Client: How does a binder grip a site where acidic side chains sit among aromatic rings, methionines and exposed loop backbone? The target is an Ead/Ea22-like family protein from Streptomyces, possibly one domain of it.

Target sequence: MTDRIAEIQKRADAATSGPWCTDSWEIYQGTEYMPGISMWIGETCRGMTSMEQDRADAAFVAAARTDIPWLIAEVTRLRGEVDSLAAENAVLERALGLNEEAAA

Starting minibinder, 91 residues: MKSEEELKKELKEAAEELKKELMEEAKELVREGKSEEELEAYWQGFLARVRAFIRSVESKGFYKEASLYRHELKKSLEKIADMFEEYLKSQ

A model of the two together, with the target as the first chain:
């Protein structure tokens, strides 16, 4: 069983490196779109009357390229913090006689 | 036997011709009084033609050129969508 964070990290590592940016409904590699230079990643264009939504979808996808790694790092940090607190709690419980030995 | 420069020139001319064709076709559809459903079907065709052209340029390894043509064709597509929207509001 693979941890879901590890699966998400694997997909992020496989994708074109960030950051990503947009121009209209198109998604490009880089911090800023530069015609003739920026690497095209994809587009969200659909119907002729959906351009505003298509632009919003492209913006979300481009932002996710950075947001997802940031969230992974934050989850990893929080997991480490939880582990540290659990270890400290276990030490304190032993010192106070609140574990199995004390109950026996 | 075409040089790389000749091929790039031909592709640039083809991109300009495609741009012209799309705009003229869009204007004619509006003049003909096409319905929203009909315009949407033609719009999907415009998208398909642009995508196919860009992939053809990329398949030849001309990525800078493809990027430049994509930029210009996208501007034309935005103008066409605006034209269709304005026409439909006037109905």
């Amino acid at each position: 069983m693979t941890d879901r964070i590890a699966e998400i990290q694997k997909r992020a590592d496989a994708a074109t490196s960030g950051p990503w940016c947009t121009d209209s409904w198109e998604i490009y590699q880089g911090t800023e779109y530069m015609p003739g230079i920026s690497m095209w990643i994809g587009e969200t264009c659909r119907g002729m009357t959906s351009m505003e939504q298509d632009r919003a979808d492209a913006a979300f996808v481009a932002a996710a390229r950075t947001d997802i790694p940031w969230l992974i790092a934050e989850v990893t940090r929080l997991r480490g913090e939880v582990d540290s607190l659990a270890a400290e709690n276990a030490v304190l419980e032993r010192a106070l006689g609140l574990n199995e030995e004390a109950a026996a | 036997m075409k040089s790389e420069e000749e091929l790039k020139k031909e592709l640039k001319e083809a991109a300009e011709e495609l741009k012209k064709e799309l705009m003229e076709e869009a204007k004619e559809l509006v003049r003909e009084g096409k319905s929203e459903e009909e315009l949407e079907a033609y719009w999907q065709g415009f998208l398909a033609r642009v995508r196919a052209f860009i992939r053809s340029v990329e398949s030849k390894g001309f990525y800078k050129e493809a990027s430049l043509y994509r930029h210009e064709l996208k501007k034309s597509l935005e103008k066409i969508a605006d034209m269709f929207e304005e026409y439909l509001k006037s109905q």

Consultant: It has to combine nonpolar packing with matched charges and hydrogen bonds. The starting binder's helix 2 lies along the target's Cys45 to Met48 loop, while helix 3 runs from target Gly36 past Trp25 to Met51. All structures and binding outcomes here are computed predictions, not measurements.

Client: Binder His71, in helix 3, hydrogen-bonds to target Tyr33 and rests against it and Pro35. What does H71V do?

Consultant: Computed binding goes down sharply, and the variant has no reliable pose. Valine probably fits poorly because it offers neither a ring nor a hydrogen-bonding side chain.

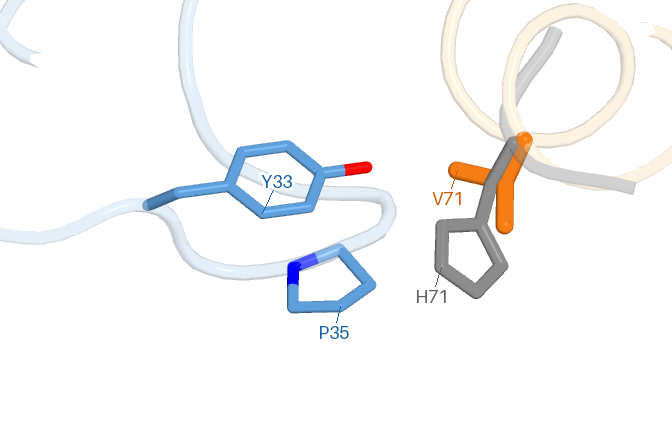
H71V beside target Tyr33 and Pro35, with the old side chain gray, the new one orange and target residues blue. In every panel, a dashed line is a polar contact in that particular model; a bond that most other predictions lack is treated as absent in the text.

Client: And A81K, where the alanine in helix 3 touches target Met51?

Consultant: It ranks better and becomes the parent sequence. Lys81 lies against target Trp25, Met48 and Met51, hydrogen-bonds to the Gly47 backbone and forms a salt bridge with Asp54. Lysine seems suited because its hydrocarbon stem crosses a nonpolar patch and delivers a charge to the acid beyond.

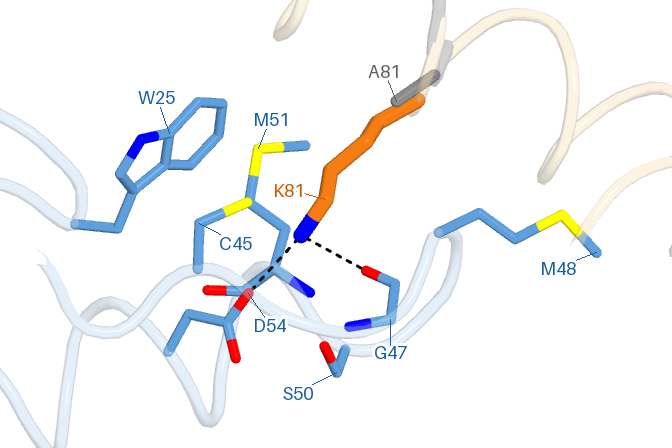
A81K with target Trp25, Gly47, Met48, Met51 and Asp54.

Client: Binder Leu68 sits against target Pro35 and Gly36. How does L68K fare?

Consultant: The modelled interaction gets much weaker. Lys68 finds no lasting contact, binder His71 loses target Pro35, and binder Lys74 loses its bridge to target Glu26. This loop apparently prefers a nonpolar partner, which may also steady neighbouring contacts.

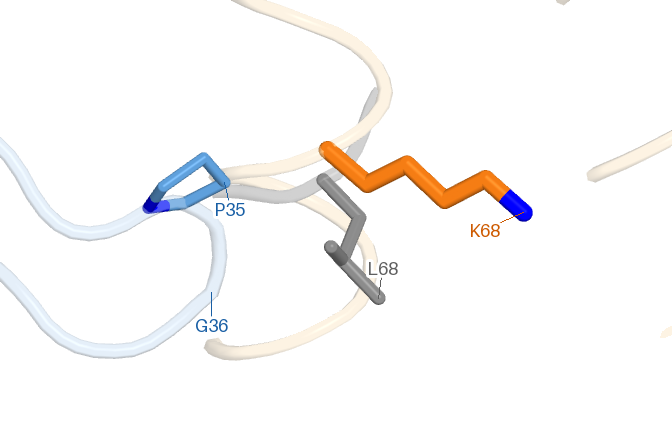
L68K with target Pro35 and Gly36.

Client: What about E36L/R70N? Binder Glu36 touches target Met48, and binder Arg70 lies on target Glu26 and Trp40.

Consultant: That ranks far worse, with no dependable placement. Asparagine may be too short to cover the tryptophan, but neither substitution is isolated.

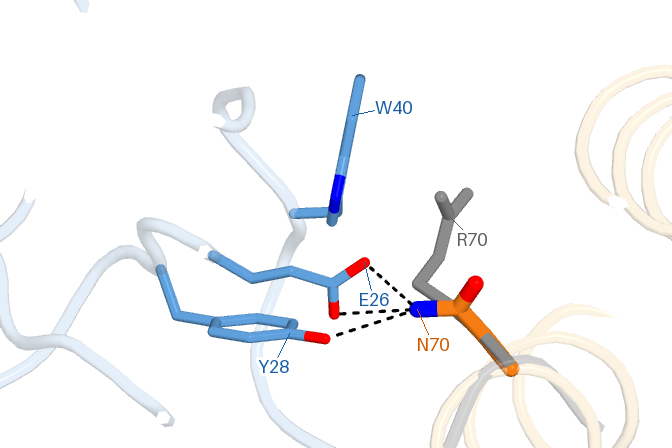
R70N with target Glu26, Tyr28 and Trp40.

Client: In K64F/S67Q/K74F/L77Y, binder Lys64 grazes target Gly36, whose backbone bonds to binder Ser67. Binder Lys74 pairs with target Asp23 and Glu26, and binder Leu77 covers target Trp25. What happens?

Consultant: The variant is far inferior by the score, and its pose is uncertain. Removing the positive charge beside those acids is a plausible cause among several.

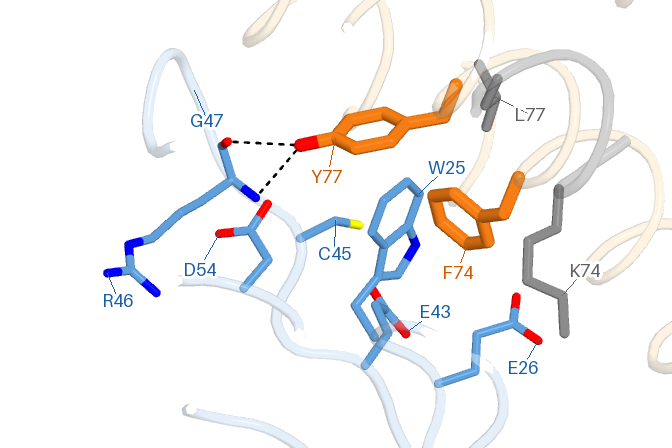
K74F/L77Y with target Trp25, Glu26, Glu43 and Cys45.

Client: Suppose those same lysines, by target Gly36 and the acidic pair, become K64Y/K74R?

Consultant: Computed binding drops steeply. Tyr64 meets target Gly36, while Arg74 bridges to target Asp23 but not Glu26. Binder Trp43 also loses its bond to the target Arg46 backbone, so the disturbance may spread across both helices.

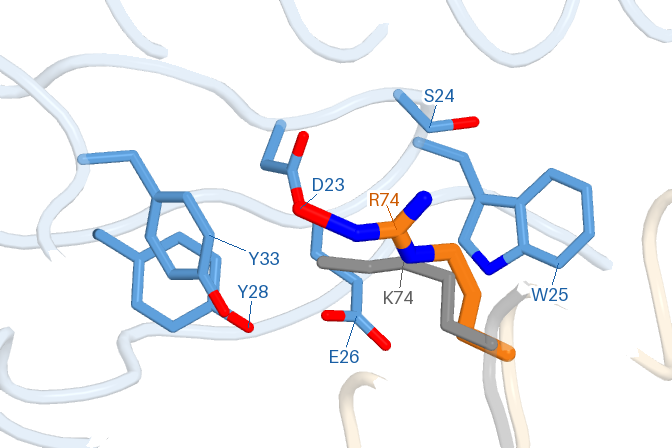
K74R with target Asp23, Ser24, Trp25 and Glu26.

Client: R70H/E78H replaces the arginine on target Glu26 and Trp40, plus a glutamate that bonds to target Ser24, pairs with Arg55 and touches Trp25 and Met51. The result?

Consultant: It ranks far worse and yields no trustworthy pose. Histidine lacks arginine's reach and glutamate's negative charge, and either loss could matter.

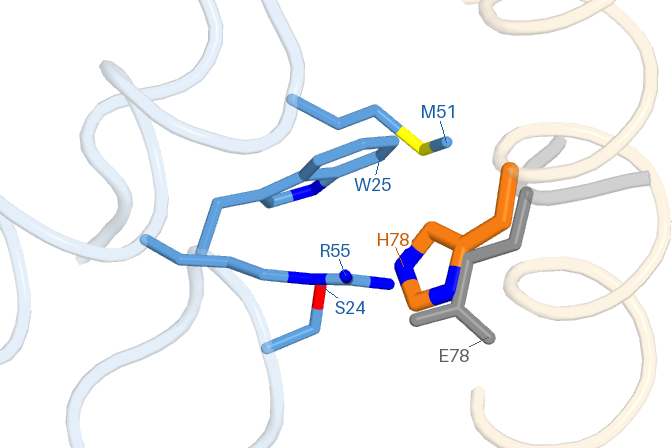
E78H with target Ser24, Trp25, Met51 and Arg55.

Client: What of K74R alone? Besides bridging the acids, the lysine touches target Trp25 and hydrogen-bonds to Tyr33.

Consultant: Computed binding goes down. Arg74 keeps both salt bridges and adds contact with target Ser24, but lacks the Tyr33 bond. Lysine's compact tip may fit better in this parent sequence.

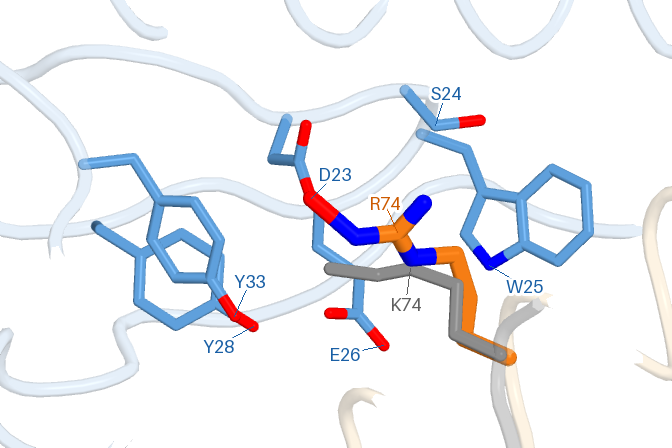
K74R with target Asp23, Glu26 and Tyr33.

Client: Consider E36K/W43F/K74R/K81A. Binder Glu36 and Trp43 touch target Met48, the tryptophan also bonds to target Arg46, and the lysines pair with target Asp23, Glu26 and Asp54.

Consultant: The modelled interaction becomes much weaker. Lys36 only skims the target, Phe43 packs without the hydrogen bond, and Arg74 misses the bridge to target Glu26. Ala81 cannot reach target Asp54 or Gly47. These polar losses probably accumulate.

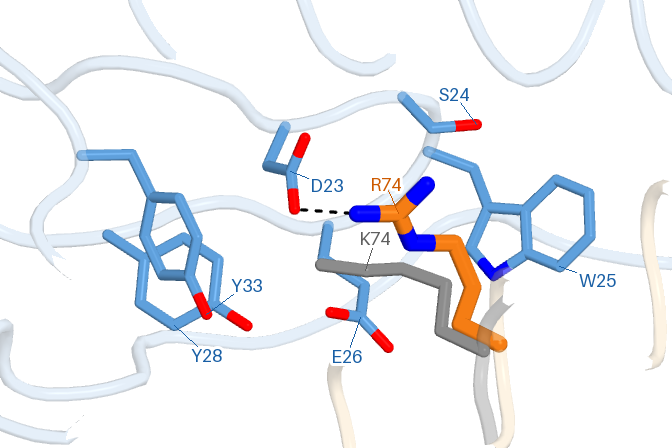
K74R with target Asp23, Trp25 and Glu26.

Client: And E36T/L39M/S67K/E78D? Binder Glu36 and Leu39 touch target Met48, the serine bonds to target Gly36, and binder Glu78 engages target Ser24 and Arg55.

Consultant: It is far inferior by the score, without a settled pose. Lysine might crowd the loop, or aspartate fall short of its partners, but the effects cannot be separated.

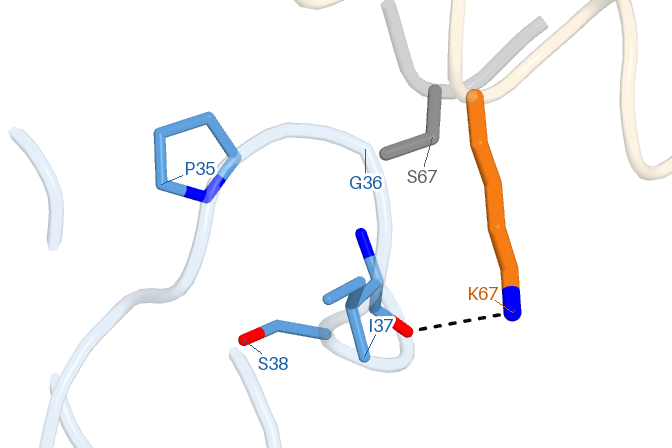
S67K with target Pro35, Gly36, Ile37 and Ser38.

Client: How about K64Y/S67G, where the lysine grazes target Gly36 and the serine bonds to its backbone?

Consultant: Computed binding goes up, and both substitutions join Lys81 in the parent sequence. Tyr64 rests on target Gly36, while Gly67 gives up the hydrogen bond and scarcely touches it. Removing the serine side chain may let the loop settle against the ring. That would fit tyrosine's lack of evident benefit earlier alongside Ser67, though neither substitution appears alone.

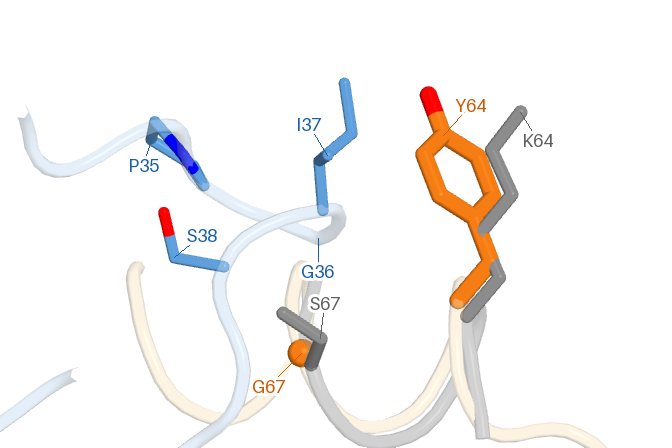
K64Y/S67G with target Pro35, Gly36, Ile37 and Ser38.

Client: I54L/Y64K/K74R/K81A changes a helix 2 isoleucine with no stable target contact, that tyrosine on target Gly36, and both acid-pairing lysines. How does it compare?

Consultant: It ranks worse. Leu54 stays off the target, Lys64 touches target Gly36, and Arg74 bridges to target Asp23 and Glu26. Ala81 retains only target Met51, which plausibly contributes to the decline.

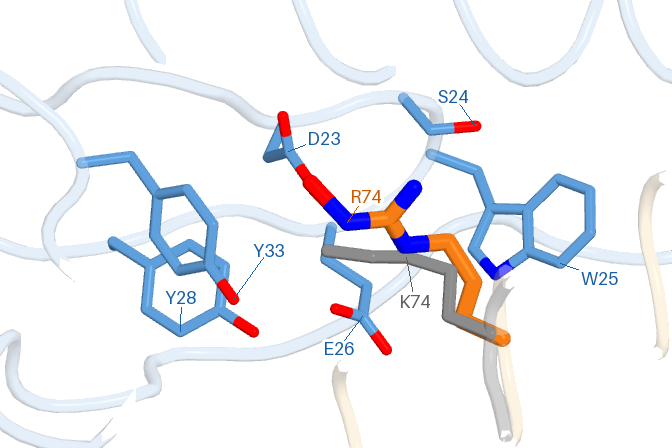
K74R with target Asp23, Ser24 and Glu26.

Client: Binder Lys81 spans target Trp25, Met48 and Met51 to reach Gly47 and Asp54. What does K81W give?

Consultant: The modelled interaction gets weaker. Trp81 touches only target Met51, and helix 2 loses several contacts with target Met48. Bulk seems a poor replacement for a flexible stem with a charged tip.

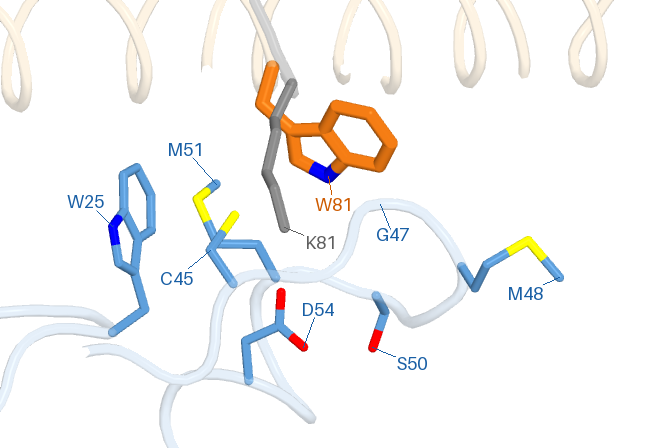
K81W with target Trp25, Met48, Met51 and Asp54.

Client: Take L68M/E78S/D82F/F84Y. In order, the old residues meet the target at Pro35 and Gly36; at Ser24, Trp25, Met51 and Arg55; faintly at Met51; and at Met48.

Consultant: This variant is inferior by the score. Met68, Phe82 and Tyr84 preserve their predecessors' contacts, but Ser78 keeps only target Trp25. Losing the glutamate's hydrogen bond and salt bridge is the likeliest explanation, although it is not isolated.

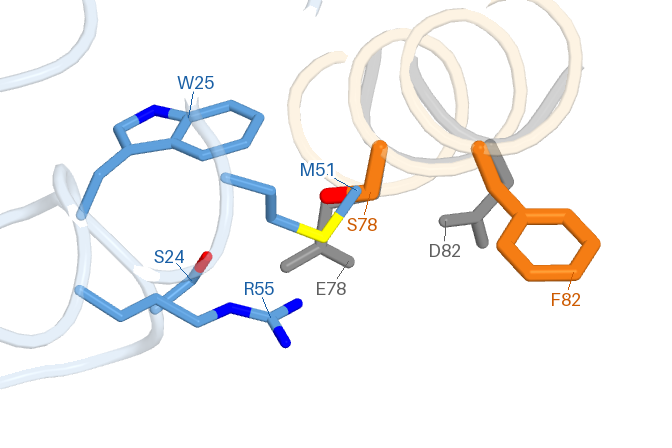
E78S/D82F with target Ser24, Trp25, Met51 and Arg55.

Client: What about E40N/L47R/Y64R/K74R? The old residues engage target Met48, Cys45, Gly36 and the acidic pair, respectively.

Consultant: Computed binding goes down a long way. Asn40, Arg64 and Arg74 keep those partners, and Arg47 adds a bridge to target Glu43 and a bond to the Cys45 backbone. Helix 2 loses other contacts with target Arg46 and Met48, but the contacts do not clearly explain so large a fall.

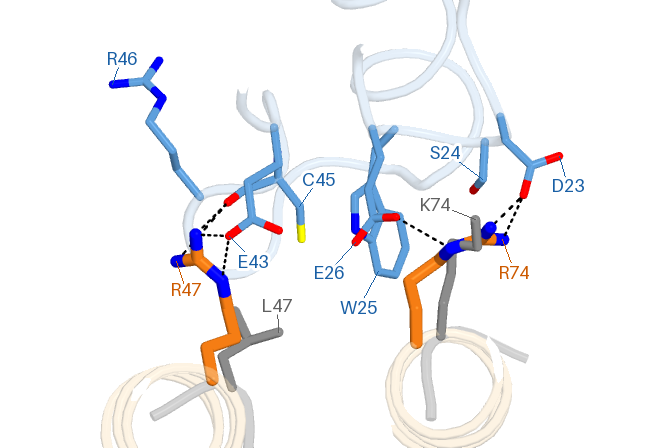
L47R/K74R with target Asp23, Glu26, Glu43 and Cys45.

Client: Binder Glu85, in helix 3, leans on target Thr49. And with E85N?

Consultant: The ranking is essentially unchanged, so the parent sequence stays. Asn85 bonds to the target Met48 backbone instead, apparently an even trade.

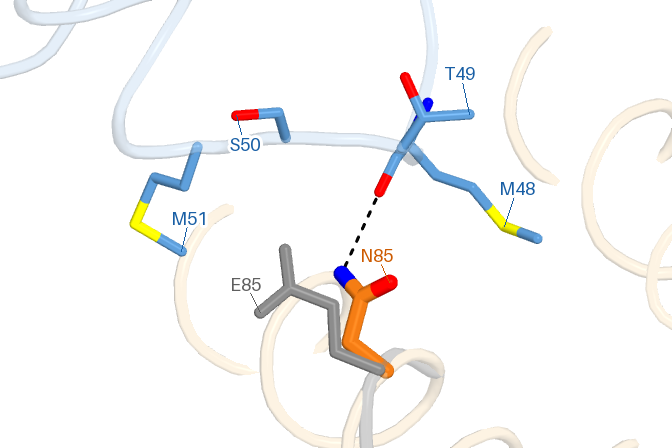
E85N with target Met48, Thr49, Ser50 and Met51.

Client: In E40N/W43F/K74R/F84M, binder Glu40, Trp43 and Phe84 surround target Met48, the first two also bonding to that loop's backbone, while the lysine pairs with the acids. Where does it land?

Consultant: It is superior by the score and becomes the parent sequence. Asn40, Phe43 and Met84 all contact target Met48, with the asparagine keeping its backbone bond, and Arg74 holds both bridges. Binder Lys81 and Glu85 gain bonds to the backbone of target Thr49 and Met51, respectively. Repacking around the methionine may seat this loop better. No single substitution earns the credit, and K74R alone ranks worse in an earlier parent sequence.

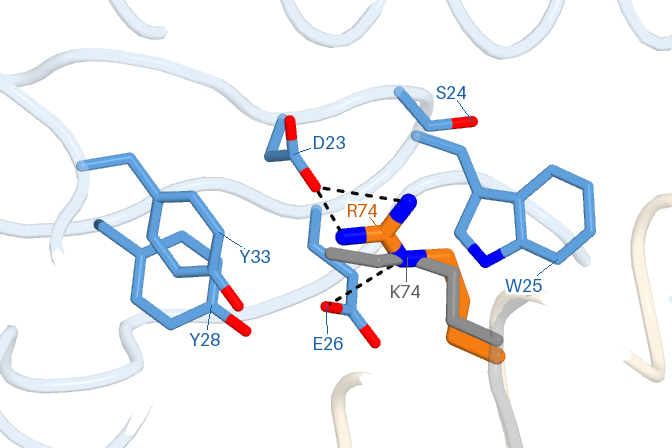
K74R with target Asp23, Ser24, Trp25 and Glu26.

Client: How does L47A/R70M/H71Q/R74K do? In order, the old residues cover target Cys45 and Arg46; Glu26 and Trp40; Tyr33 and Pro35; and Asp23 through Glu26.

Consultant: It ranks far worse, and no convincing pose emerges. Lysine at binder position 74 serves earlier parent sequences, so suspicion falls on the other substitutions, including another loss of the histidine ring.

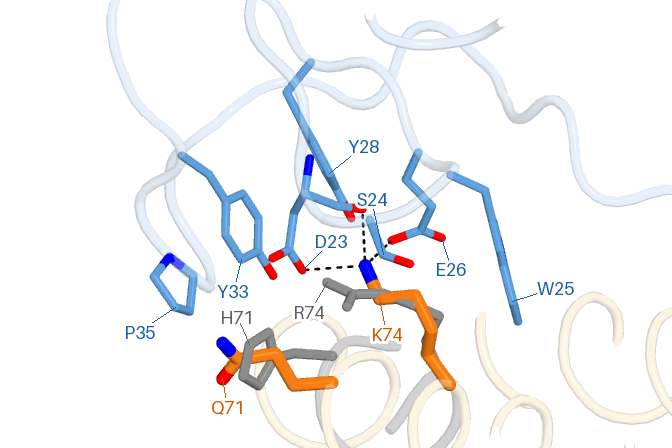
H71Q/R74K with target Asp23, Glu26, Tyr33 and Pro35.

Client: And L77R/M84T, where the leucine lies on target Trp25 and the methionine on target Met48?

Consultant: The modelled interaction gets far weaker, leaving the placement unresolved. Both substitutions put polar groups against nonpolar side chains, and either could spoil the packing.

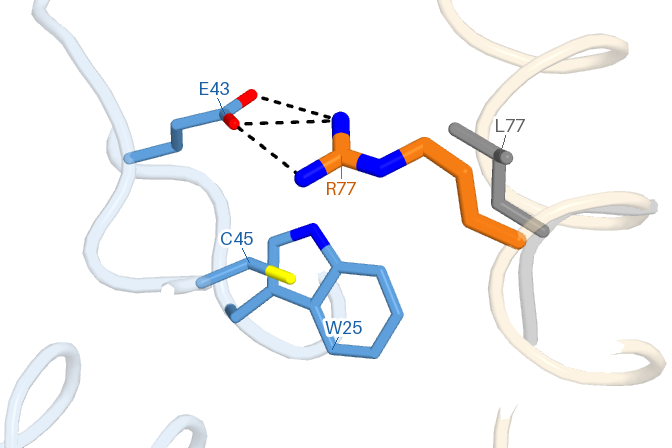
L77R with target Trp25, Glu43 and Cys45.

Client: Which design comes out best overall?

Consultant: The one carrying E40N/W43F/K64Y/S67G/K74R/A81K/F84M. It ranks far better than the start, and its interface is predicted with confidence.

Final sequence: MKSEEELKKELKEAAEELKKELMEEAKELVREGKSEEELNAYFQGFLARVRAFIRSVESKGFYYEAGLYRHELRKSLEKIKDMMEEYLKSQ

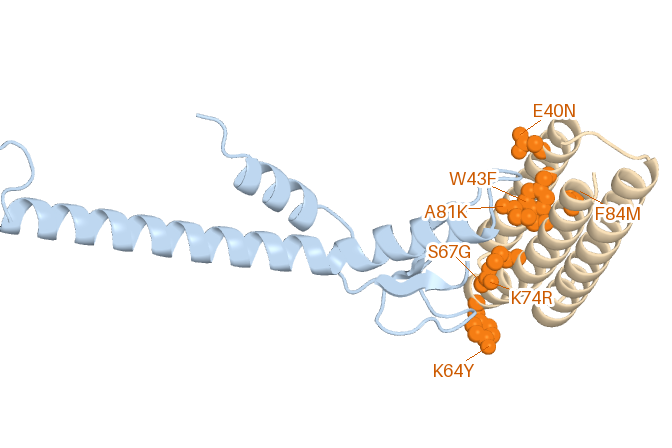
The final complex, with the target pale blue, the binder pale orange and side chains that differ from the start as orange spheres.

Client: So what does this target want from a binder?

Consultant: The predictions favor long, charged side chains that pack around target Trp25 while reaching opposite charges. Binder Lys81, paired with target Asp54, is the clearest case, outranking both alanine and tryptophan. Binder Glu78 complements target Arg55, and binder position 74 suits a positive charge facing target Asp23 and Glu26, with lysine or arginine depending on the surrounding sequence.

They also favor keeping binder His71 on target Tyr33, binder Arg70 on target Trp40, and binder leucines 47, 68 and 77 on target Cys45, Pro35 and Trp25, respectively. Binder Tyr64 and Gly67 suit the target Gly36 loop as a pair, while binder Asn40, Phe43 and Met84 around target Met48 are supported only as a group, together with K74R.

The predictions argue against valine at binder position 71 and lysine at 68. Less directly, since those substitutions come in combinations, they discourage shortening binder Arg70 or Glu78, enlarging position 67, or putting a charge at 47 or 77. An added salt bridge does not ensure stronger computed binding, and it seems most useful when the surrounding packing survives.